# Antibody Recognition of Ribosomal Protein L18

The target was 50S ribosomal protein L18 from Candidatus Roizmanbacteria.

Target sequence: MRKSIARKIKAKRRVSPNVIGTEKRPRINVFRSNLYLFVQAINDDKKQTLVAYSTRHVQKEKEYKKITKTKQAFVLGERLAEKLLNLKINEAVFDRSCYIYKGRVKAVAEGLRLAKIKI

Starting antibody Fv, with heavy (HC) and light (LC) variable domains each numbered sequentially: VH: EVQLVESGGGLVQPGGSLRLSCAASEIDISNYSFRWVRQAPGKGLEWVSDIGRFGSTDYADSVKGRFSISRDNSKNTMYLQMSDLRAEDTAVYYCARNILGRPSVFTVWGQGTTVTVSS VL: DIQMTQSPASLSASVGDRVTISCQASQDIDDDLNWYQHKPGRAPKLLIFDATTLFTGVPSRFSGSGSGTHFTLTISSLQPEDIATYYCLQIYGTPDTFGGGTKVEIK

Predicted complex (target, then binder):
Amino acid sequence: MRKSIARKIKAKRRVSPNVIGTEKRPRINVFRSNLYLFVQAINDDKKQTLVAYSTRHVQKEKEYKKITKTKQAFVLGERLAEKLLNLKINEAVFDRSCYIYKGRVKAVAEGLRLAKIKI
Amino acid sequence: EVQLVESGGGLVQPGGSLRLSCAASEIDISNYSFRWVRQAPGKGLEWVSDIGRFGSTDYADSVKGRFSISRDNSKNTMYLQMSDLRAEDTAVYYCARNILGRPSVFTVWGQGTTVTVSS
Amino acid sequence: DIQMTQSPASLSASVGDRVTISCQASQDIDDDLNWYQHKPGRAPKLLIFDATTLFTGVPSRFSGSGSGTHFTLTISSLQPEDIATYYCLQIYGTPDTFGGGTKVEIK
Repeated sequence: MRKSIARKIKAKRRVSPNVIGTEKRPRINVFRSNLYLFVQAINDDKKQTLVAYSTRHVQKEKEYKKITKTKQAFVLGERLAEKLLNLKINEAVFDRSCYIYKGRVKAVAEGLRLAKIKI
Repeated sequence: EVQLVESGGGLVQPGGSLRLSCAASEIDISNYSFRWVRQAPGKGLEWVSDIGRFGSTDYADSVKGRFSISRDNSKNTMYLQMSDLRAEDTAVYYCARNILGRPSVFTVWGQGTTVTVSS
Repeated sequence: DIQMTQSPASLSASVGDRVTISCQASQDIDDDLNWYQHKPGRAPKLLIFDATTLFTGVPSRFSGSGSGTHFTLTISSLQPEDIATYYCLQIYGTPDTFGGGTKVEIK
């Protein structure tokens, strides 16, 4: 994952104390640029990003290059879930304080839920 | 548990046609991409065709123009229509479904159906 | 087309041996490589995806390494149930292409 994404992630880690991620139930942080949507799963106890991904990675798949940004965000949620399940994590808490929970952020959540991550 | 069951294989003369089916259980296939992979006697695995969740299709050069992949989401089934069959198409044909969100990572496979092209 | 060259084509080893299988890509494929196990009469089984990620439920004796053009699958302690043919698959370019396979047998 690129260093510029890591910087944005660190800035977002200073959100409300009542949204705290653990190793088994990490915090999902979502932020966006003009072109891309970025997500990460954070273990706040260890100050560790467990997984991170973006719609730039999703767009590398030819099947997903020409679909809408909302569909790409949905796929991003599915991909984040796959990475979490590989770490034996099936639960997360979604950090909504960074964004209005609609549109592409909602699509990420729906993708996570379809892939059986408990939100 | 998720299962894929192939059917429609059999013995066919050169130039003949067969339609293979891959029926899925316990999932809604509309969110998944599917793949056919074959193995000729004494040979390795060979990719044959893909169908994406958003309708894209792709084919190996050896079957292009003769094989057609399709899906019917309402019947939870995907198909491989094979025409102008040749001896080199003799193989066990496997269908596979991707892991959610990763169209290039295939994790659920059927047990295969055998196609024999012989005079 | 990206060509995948596996070596060796076959090998025999004793139970408990460390086994290493190589896969060479004809161009840089980043980490876009998957490993499959295939036993005759059975469905292929995913072992490793994205070069190094162990798929859920696969024994930890399996591991993958590499990036770019050279990749390895390692079985740290060969078990009788590991008798199979192993295939790499590149997913970087279209068409997706398998290596020729490595047949693993017990001495």

Nothing was tested in the laboratory; all structures and effects on binding were model predictions.

## Design 1

HC I99V + R102G + S104A, all in CDR-H3, ranked better than the starting antibody and became the parent sequence. The starting antibody had no reliable placement on the target. Now HC Val99 lay against target Arg79 and Glu82, HC Gly102 grazed Tyr64 and Arg79, and HC Ala104 made no lasting contact. Smaller side chains may have let the loop approach this helical surface, but no single substitution could be credited.

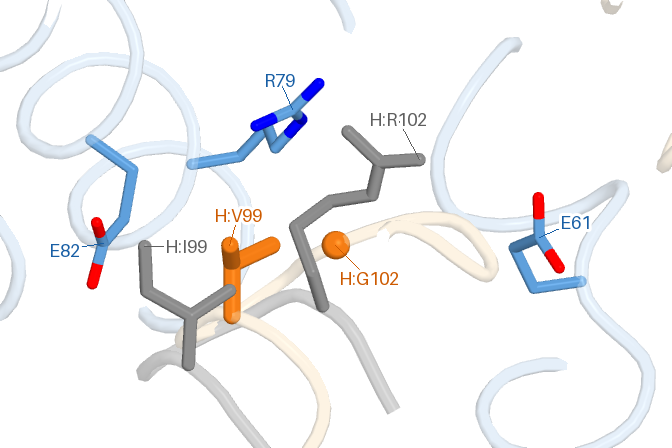
HC R102G + I99V near target Glu61, Arg79 and Glu82, with old side chains gray, new ones orange and target residues blue. These views use one predicted model apiece and draw its polar contacts as dashes; only those that persist from model to model count as bonds in the text.

## Design 2

HC N31H + A104S left predicted binding essentially unchanged, so the parent sequence stayed. In CDR-H1, His31 reached target Leu114, which Asn31 had not steadily touched, yet this brought no net gain. HC position 104 remained out of contact as either alanine or serine.

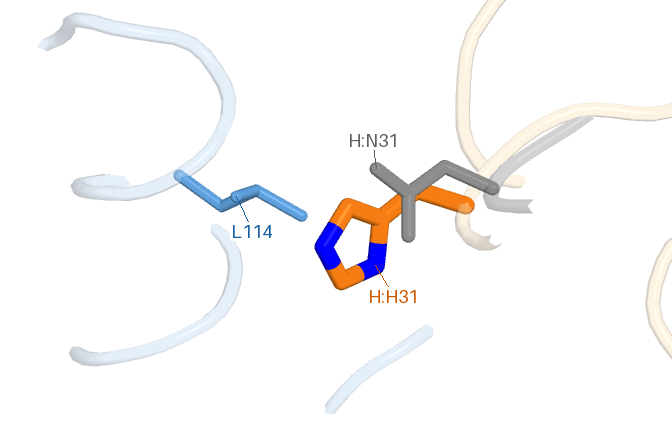
HC N31H beside target Leu114.

## Design 3

HC F54D + G101R ranked far worse and was dropped. The antibody could no longer be placed with confidence. In CDR-H2, Phe54 had rested on target Tyr64 and Ile67, a largely nonpolar patch ill suited to aspartate. HC Gly101 had skimmed target Tyr64, Val75, Glu78 and Arg79, where arginine may have lacked room.

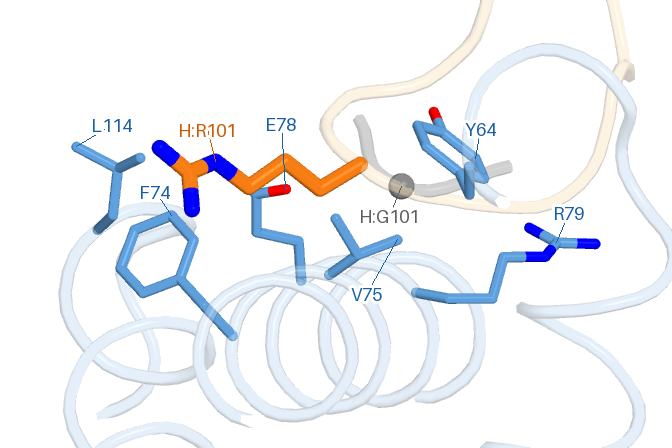
HC G101R overlaid on the parent pose, near target Tyr64, Val75, Glu78 and Arg79.

## Design 4

For LC D32T + I91Y, the predicted effect was strongly negative, and the parent sequence stood. No dependable binding geometry emerged. Asp32 in CDR-L1 had formed a salt bridge with target Arg2, which neutral threonine could not reproduce. Ile91 in CDR-L3 had no steady contact, leaving the part played by tyrosine unexplained.

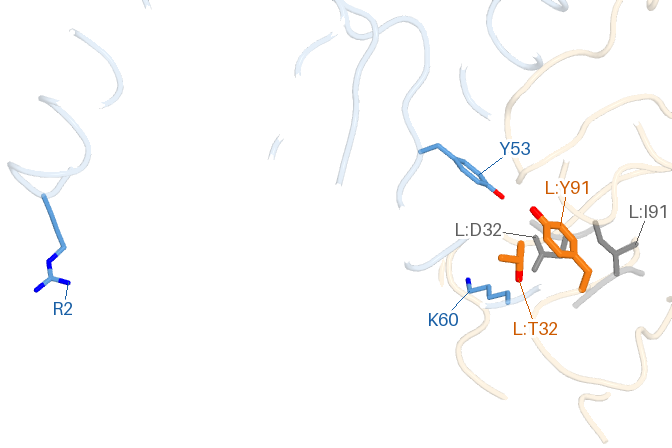
LC D32T + I91Y with target Arg2, Tyr53 and Lys60.

## Design 5

HC N31H + V99R + LC D32N was predicted to destabilize the complex greatly and was not kept. Its placement was uncertain. HC His31 had been tolerated in Design 2, which pointed toward the other substitutions. LC Asn32 lacked the charge that had paired with target Arg2, while HC Arg99 put a long cation where valine had fitted against target Arg79 and Glu82.

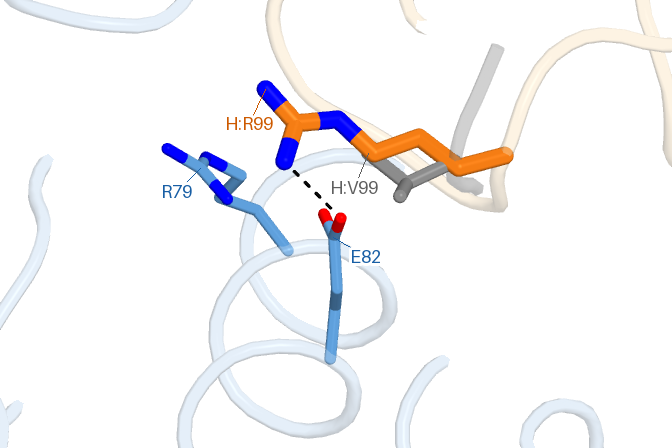
HC V99R near target Arg79 and Glu82.

## Design 6

With HC G101S + LC T53V, predicted binding was much weaker, and the design was set aside. The model found no convincing arrangement. Thr53 in CDR-L2 had only brushed target Asn86. Serine is small, but HC Gly101 may have needed the close approach or backbone freedom peculiar to glycine; the light contacts could not settle this.

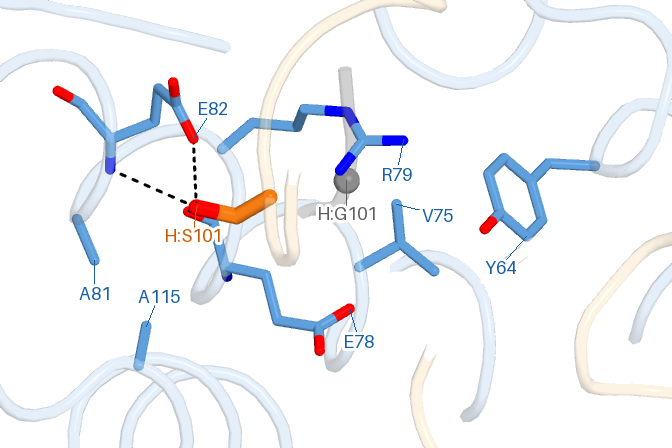
HC G101S among target Tyr64, Val75, Glu78 and Arg79.

## Design 7

HC G101W + LC F55Q was computed to be highly unfavorable and went no further. The binding mode again became indistinct. Phe55 in CDR-L2 had made only marginal contact with target Asn86, so crowding by tryptophan at HC position 101 seemed the likelier cause, although it was not tested alone.

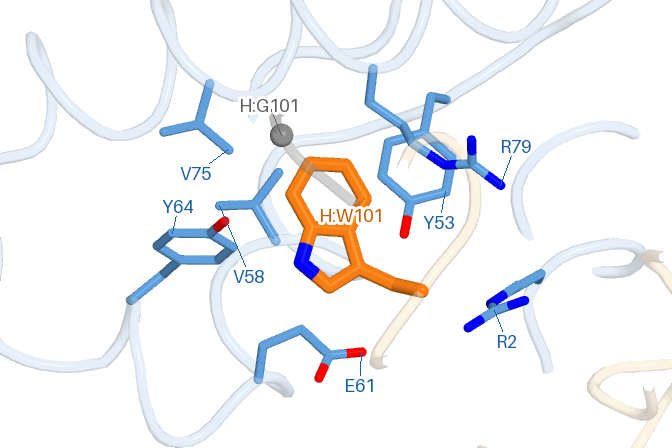
HC G101W superimposed on the parent pose, with target Tyr64, Val75 and Arg79.

## Design 8

HC D28N + V99R + P103A ranked far below the parent sequence, which was retained. No trustworthy pose remained. Asp28 in CDR-H1 had no persistent contact, whereas HC Val99 and Pro103 had both leaned on target Arg79. As in Design 5, HC Arg99 might have crowded or repelled that arginine despite the neighboring Glu82.

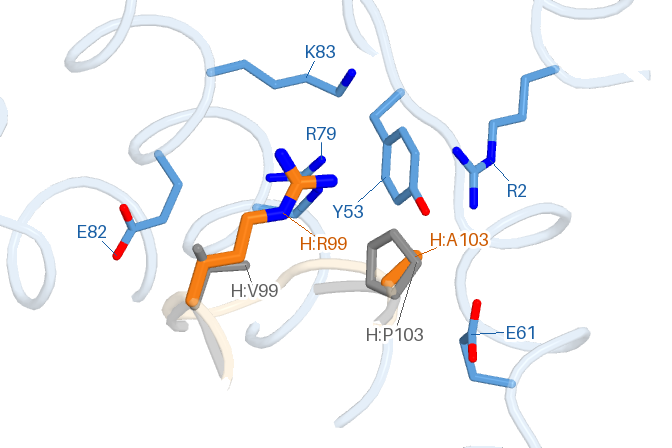
HC V99R + P103A laid over the parent pose, near target Arg79 and Glu82.

## Design 9

The predicted effect of HC S33F + G101R + LC F49H was sharply negative, and it was discarded. The complex was poorly defined. Ser33 in CDR-H1 had just reached target Glu63, and LC framework residue Phe49 had lain against target Asn86. Added bulk at HC positions 33 and 101 could have obstructed the approach, and the more polar LC His49 could have packed less well.

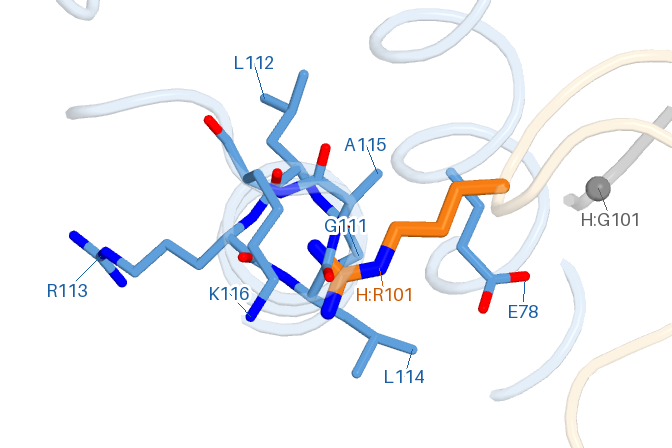
HC G101R placed on the parent pose, near target Glu78, Leu114 and Ala115.

## Design 10

HC G101R + G102E + LC T56L gave much weaker predicted binding and was not adopted. No clear docking position survived. Both HC glycines, previously in glancing contact with target Tyr64 and Arg79, acquired long charged side chains. Thr56 in CDR-L2 had packed against target Asn86, bonded to it through the backbone, and hydrogen-bonded to Lys88; leucine offered no side-chain hydroxyl for such polar neighbors.

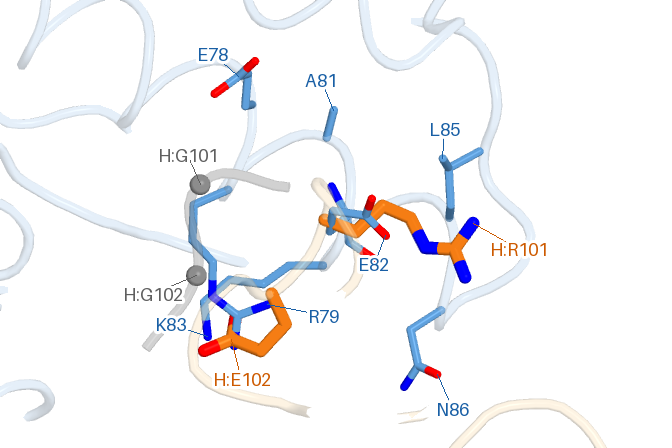
HC G101R + G102E overlaid on the parent pose, with target Glu78, Arg79 and Glu82.

## Design 11

LC D30Y + L54M + F55M was computed to be very unfavorable, leaving the parent sequence in place. Its orientation was unresolved. Asp30 in CDR-L1 had nestled against target Met1 and hydrogen-bonded to the backbone of Met1 and Arg2, a role probably awkward for bulky tyrosine. LC Leu54 had bonded to target Asn86 through its backbone and LC Phe55 had scarcely met it, so the methionines had no obvious cost.

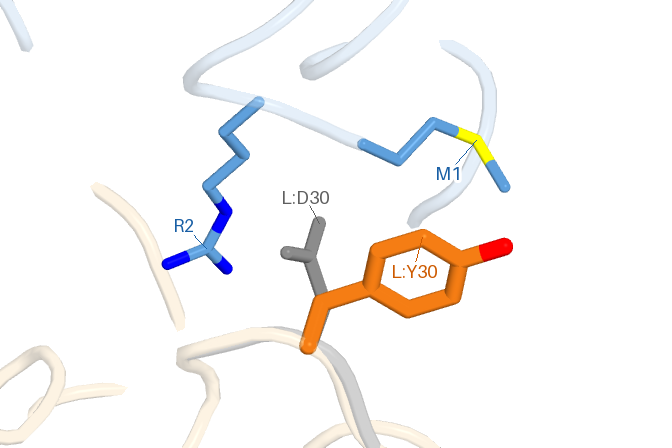
LC D30Y superimposed on the parent pose, beside target Met1 and Arg2.

## Design 12

HC G52T + LC D30N ranked much worse and was also dropped. The model could not settle on a pose. Gly52 in CDR-H2 had grazed target Glu63, perhaps leaving no space for branched threonine. LC Asn30 kept the shape of aspartate but lost its charge, which may have mattered at the target's positively charged amino terminus.

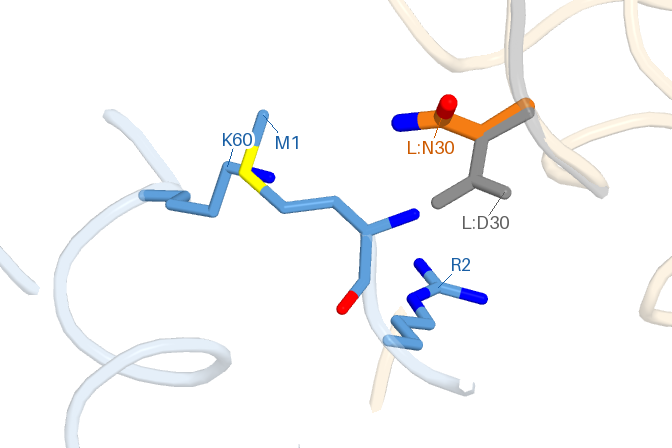
LC D30N laid over the parent pose, near target Met1, Arg2 and Lys60.

## Design 13

HC G102R + P103A was predicted to stabilize the complex greatly and became the new parent sequence. Where glycine had made only fleeting contact, HC Arg102 formed a salt bridge with target Glu82 and packed along Arg79, despite their like charges. HC Pro103 had rested on target Arg79; Ala103 instead lay against Glu63 and Tyr64 and made backbone hydrogen bonds to Glu61 and Tyr64. Unlike proline, alanine has a backbone NH to donate, which may have helped.

The pose shifted as well. HC Arg53 gained packing on target Phe74, and HC Phe54 reached Lys71 and Val75. Lost were the backbone hydrogen bonds from HC Arg53 to target Glu63 and HC Leu100 to target Glu82, along with the contact of HC Val99 with Glu82.

Arg102 had been present in the starting antibody and Ala103 in Design 8, neither of which docked convincingly. Their value therefore appeared to depend on the surrounding loop sequence.

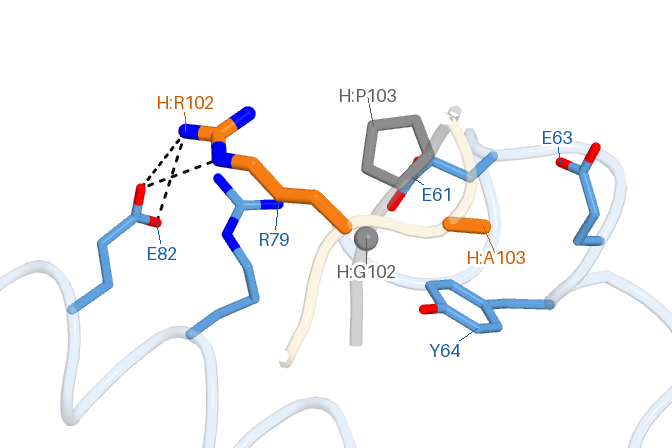
HC P103A + G102R, with the previous binder laid onto the new pose, near target Glu61, Glu63, Tyr64, Arg79 and Glu82.

## Design 14

HC A103Y + LC I91Q + G93M ranked far worse than the new parent sequence and was not retained. Confidence in the placement vanished. Tyrosine may have been too large to preserve the close backbone approach of HC Ala103 to target Glu61 and Tyr64. In CDR-L3, Ile91 had lightly touched target Lys62, and methionine may have disturbed the backbone hydrogen bond from Gly93 to that lysine.

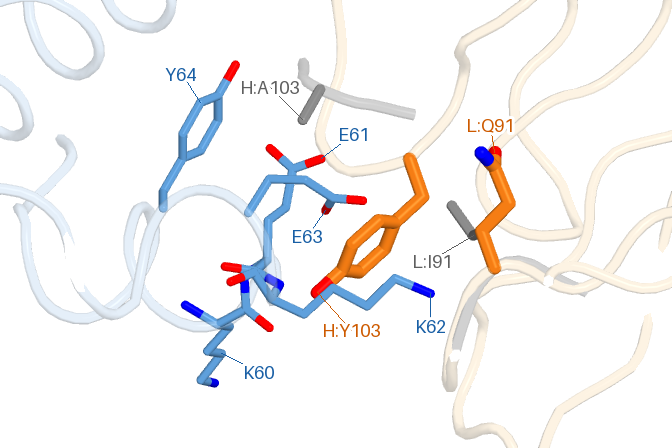
HC A103Y + LC I91Q overlaid on the parent pose, with target Glu61, Lys62, Glu63 and Tyr64.

## Design 15

Predicted binding was weaker with LC Y92W + G93D + T94I, so the parent sequence remained. LC Trp92, like tyrosine before it, only brushed target Lys62. LC Asp93 lost the backbone hydrogen bond of glycine to Lys62 and formed no salt bridge in return. LC Ile94 exchanged the hydrogen bond of threonine for simple packing. The lysine apparently preferred well-placed polar partners to a merely nearby negative charge.

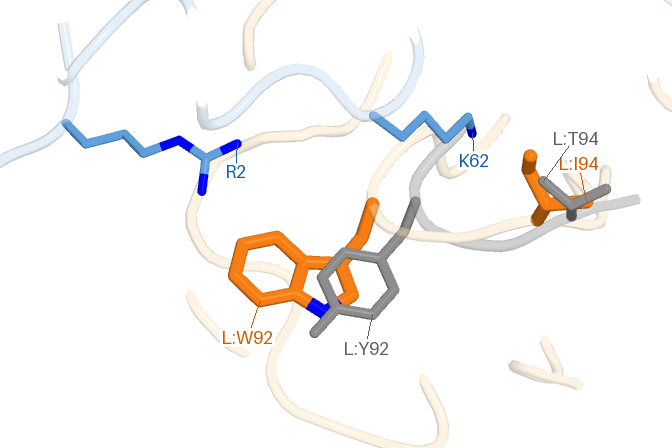
LC T94I + Y92W with target Arg2 and Lys62.

## Design 16

HC N31T + F54Y + LC G93Q had a large negative predicted effect and was not carried forward. HC Thr31 kept the contact of asparagine with target Leu114. HC Tyr54 still packed on target Tyr64, Ile67 and Lys71 and gained a backbone hydrogen bond to Glu63, but lost Val75. LC Gln93 no longer held target Lys62.

Elsewhere, LC Thr94 lost its hydrogen bond to target Lys62, HC Ala103 lost its bond to Tyr64, and HC Arg53 left Phe74. A new salt bridge from HC Asp58 to target Lys62 and a restored backbone bond from HC Arg53 to Glu63 evidently did not compensate.

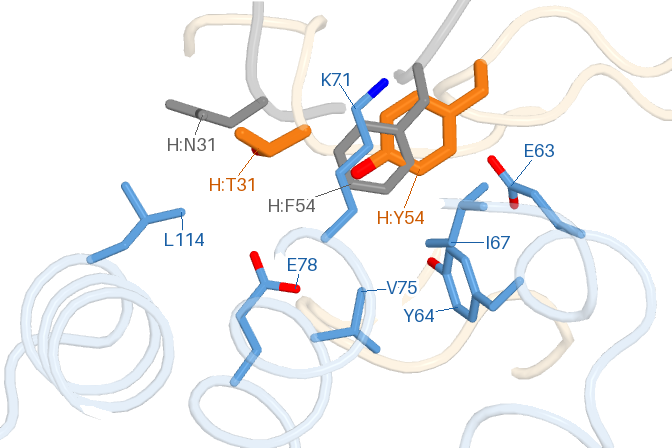
HC F54Y + N31T near target Glu63, Tyr64, Ile67, Lys71, Val75 and Leu114.

## What the target wants from a binder

Design 13 was the best overall, ranking far better than the start, with a moderately confident predicted interface. Its net substitutions were HC I99V + P103A + S104A.

Final sequence: VH: EVQLVESGGGLVQPGGSLRLSCAASEIDISNYSFRWVRQAPGKGLEWVSDIGRFGSTDYADSVKGRFSISRDNSKNTMYLQMSDLRAEDTAVYYCARNVLGRAAVFTVWGQGTTVTVSS VL: DIQMTQSPASLSASVGDRVTISCQASQDIDDDLNWYQHKPGRAPKLLIFDATTLFTGVPSRFSGSGSGTHFTLTISSLQPEDIATYYCLQIYGTPDTFGGGTKVEIK

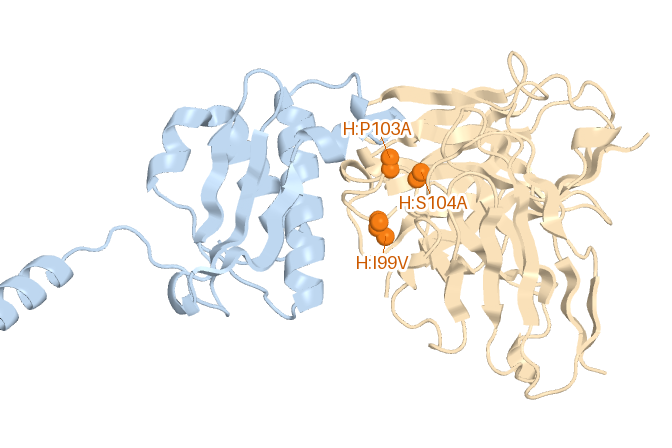
The whole final complex, with the target pale blue, the binder pale orange and side chains differing from the start as orange spheres.

The predictions favored a CDR-H3 that fitted closely against the target's helices. HC Leu100 supplied nonpolar packing on Glu78, Leu114 and Ala115, and HC Gly101 made a backbone hydrogen bond to Glu78. A long cation at HC position 102 reached Glu82, while small HC Ala103 brought its backbone to Glu61 and Tyr64.

Alongside, they favored a nonpolar aromatic ring at HC position 54 for target Tyr64, Ile67, Lys71 and Val75. HC Arg53 paired with Glu78 and packed on Phe74, and HC Asn31 touched Leu114. Target Lys62 called for polar partners: the LC Gly93 backbone, LC Thr94 and the carboxylate of LC Asp96.

The predictions argued against replacing HC Gly101 or LC Gly93, putting arginine at HC position 99 or bulk at 103, making HC Phe54 more polar, and removing the hydroxyl of LC Thr94. The earlier pose also favored keeping LC Asp30 and Asp32 near the target's amino terminus. Because every substitution came with others, these preferences remained inferences.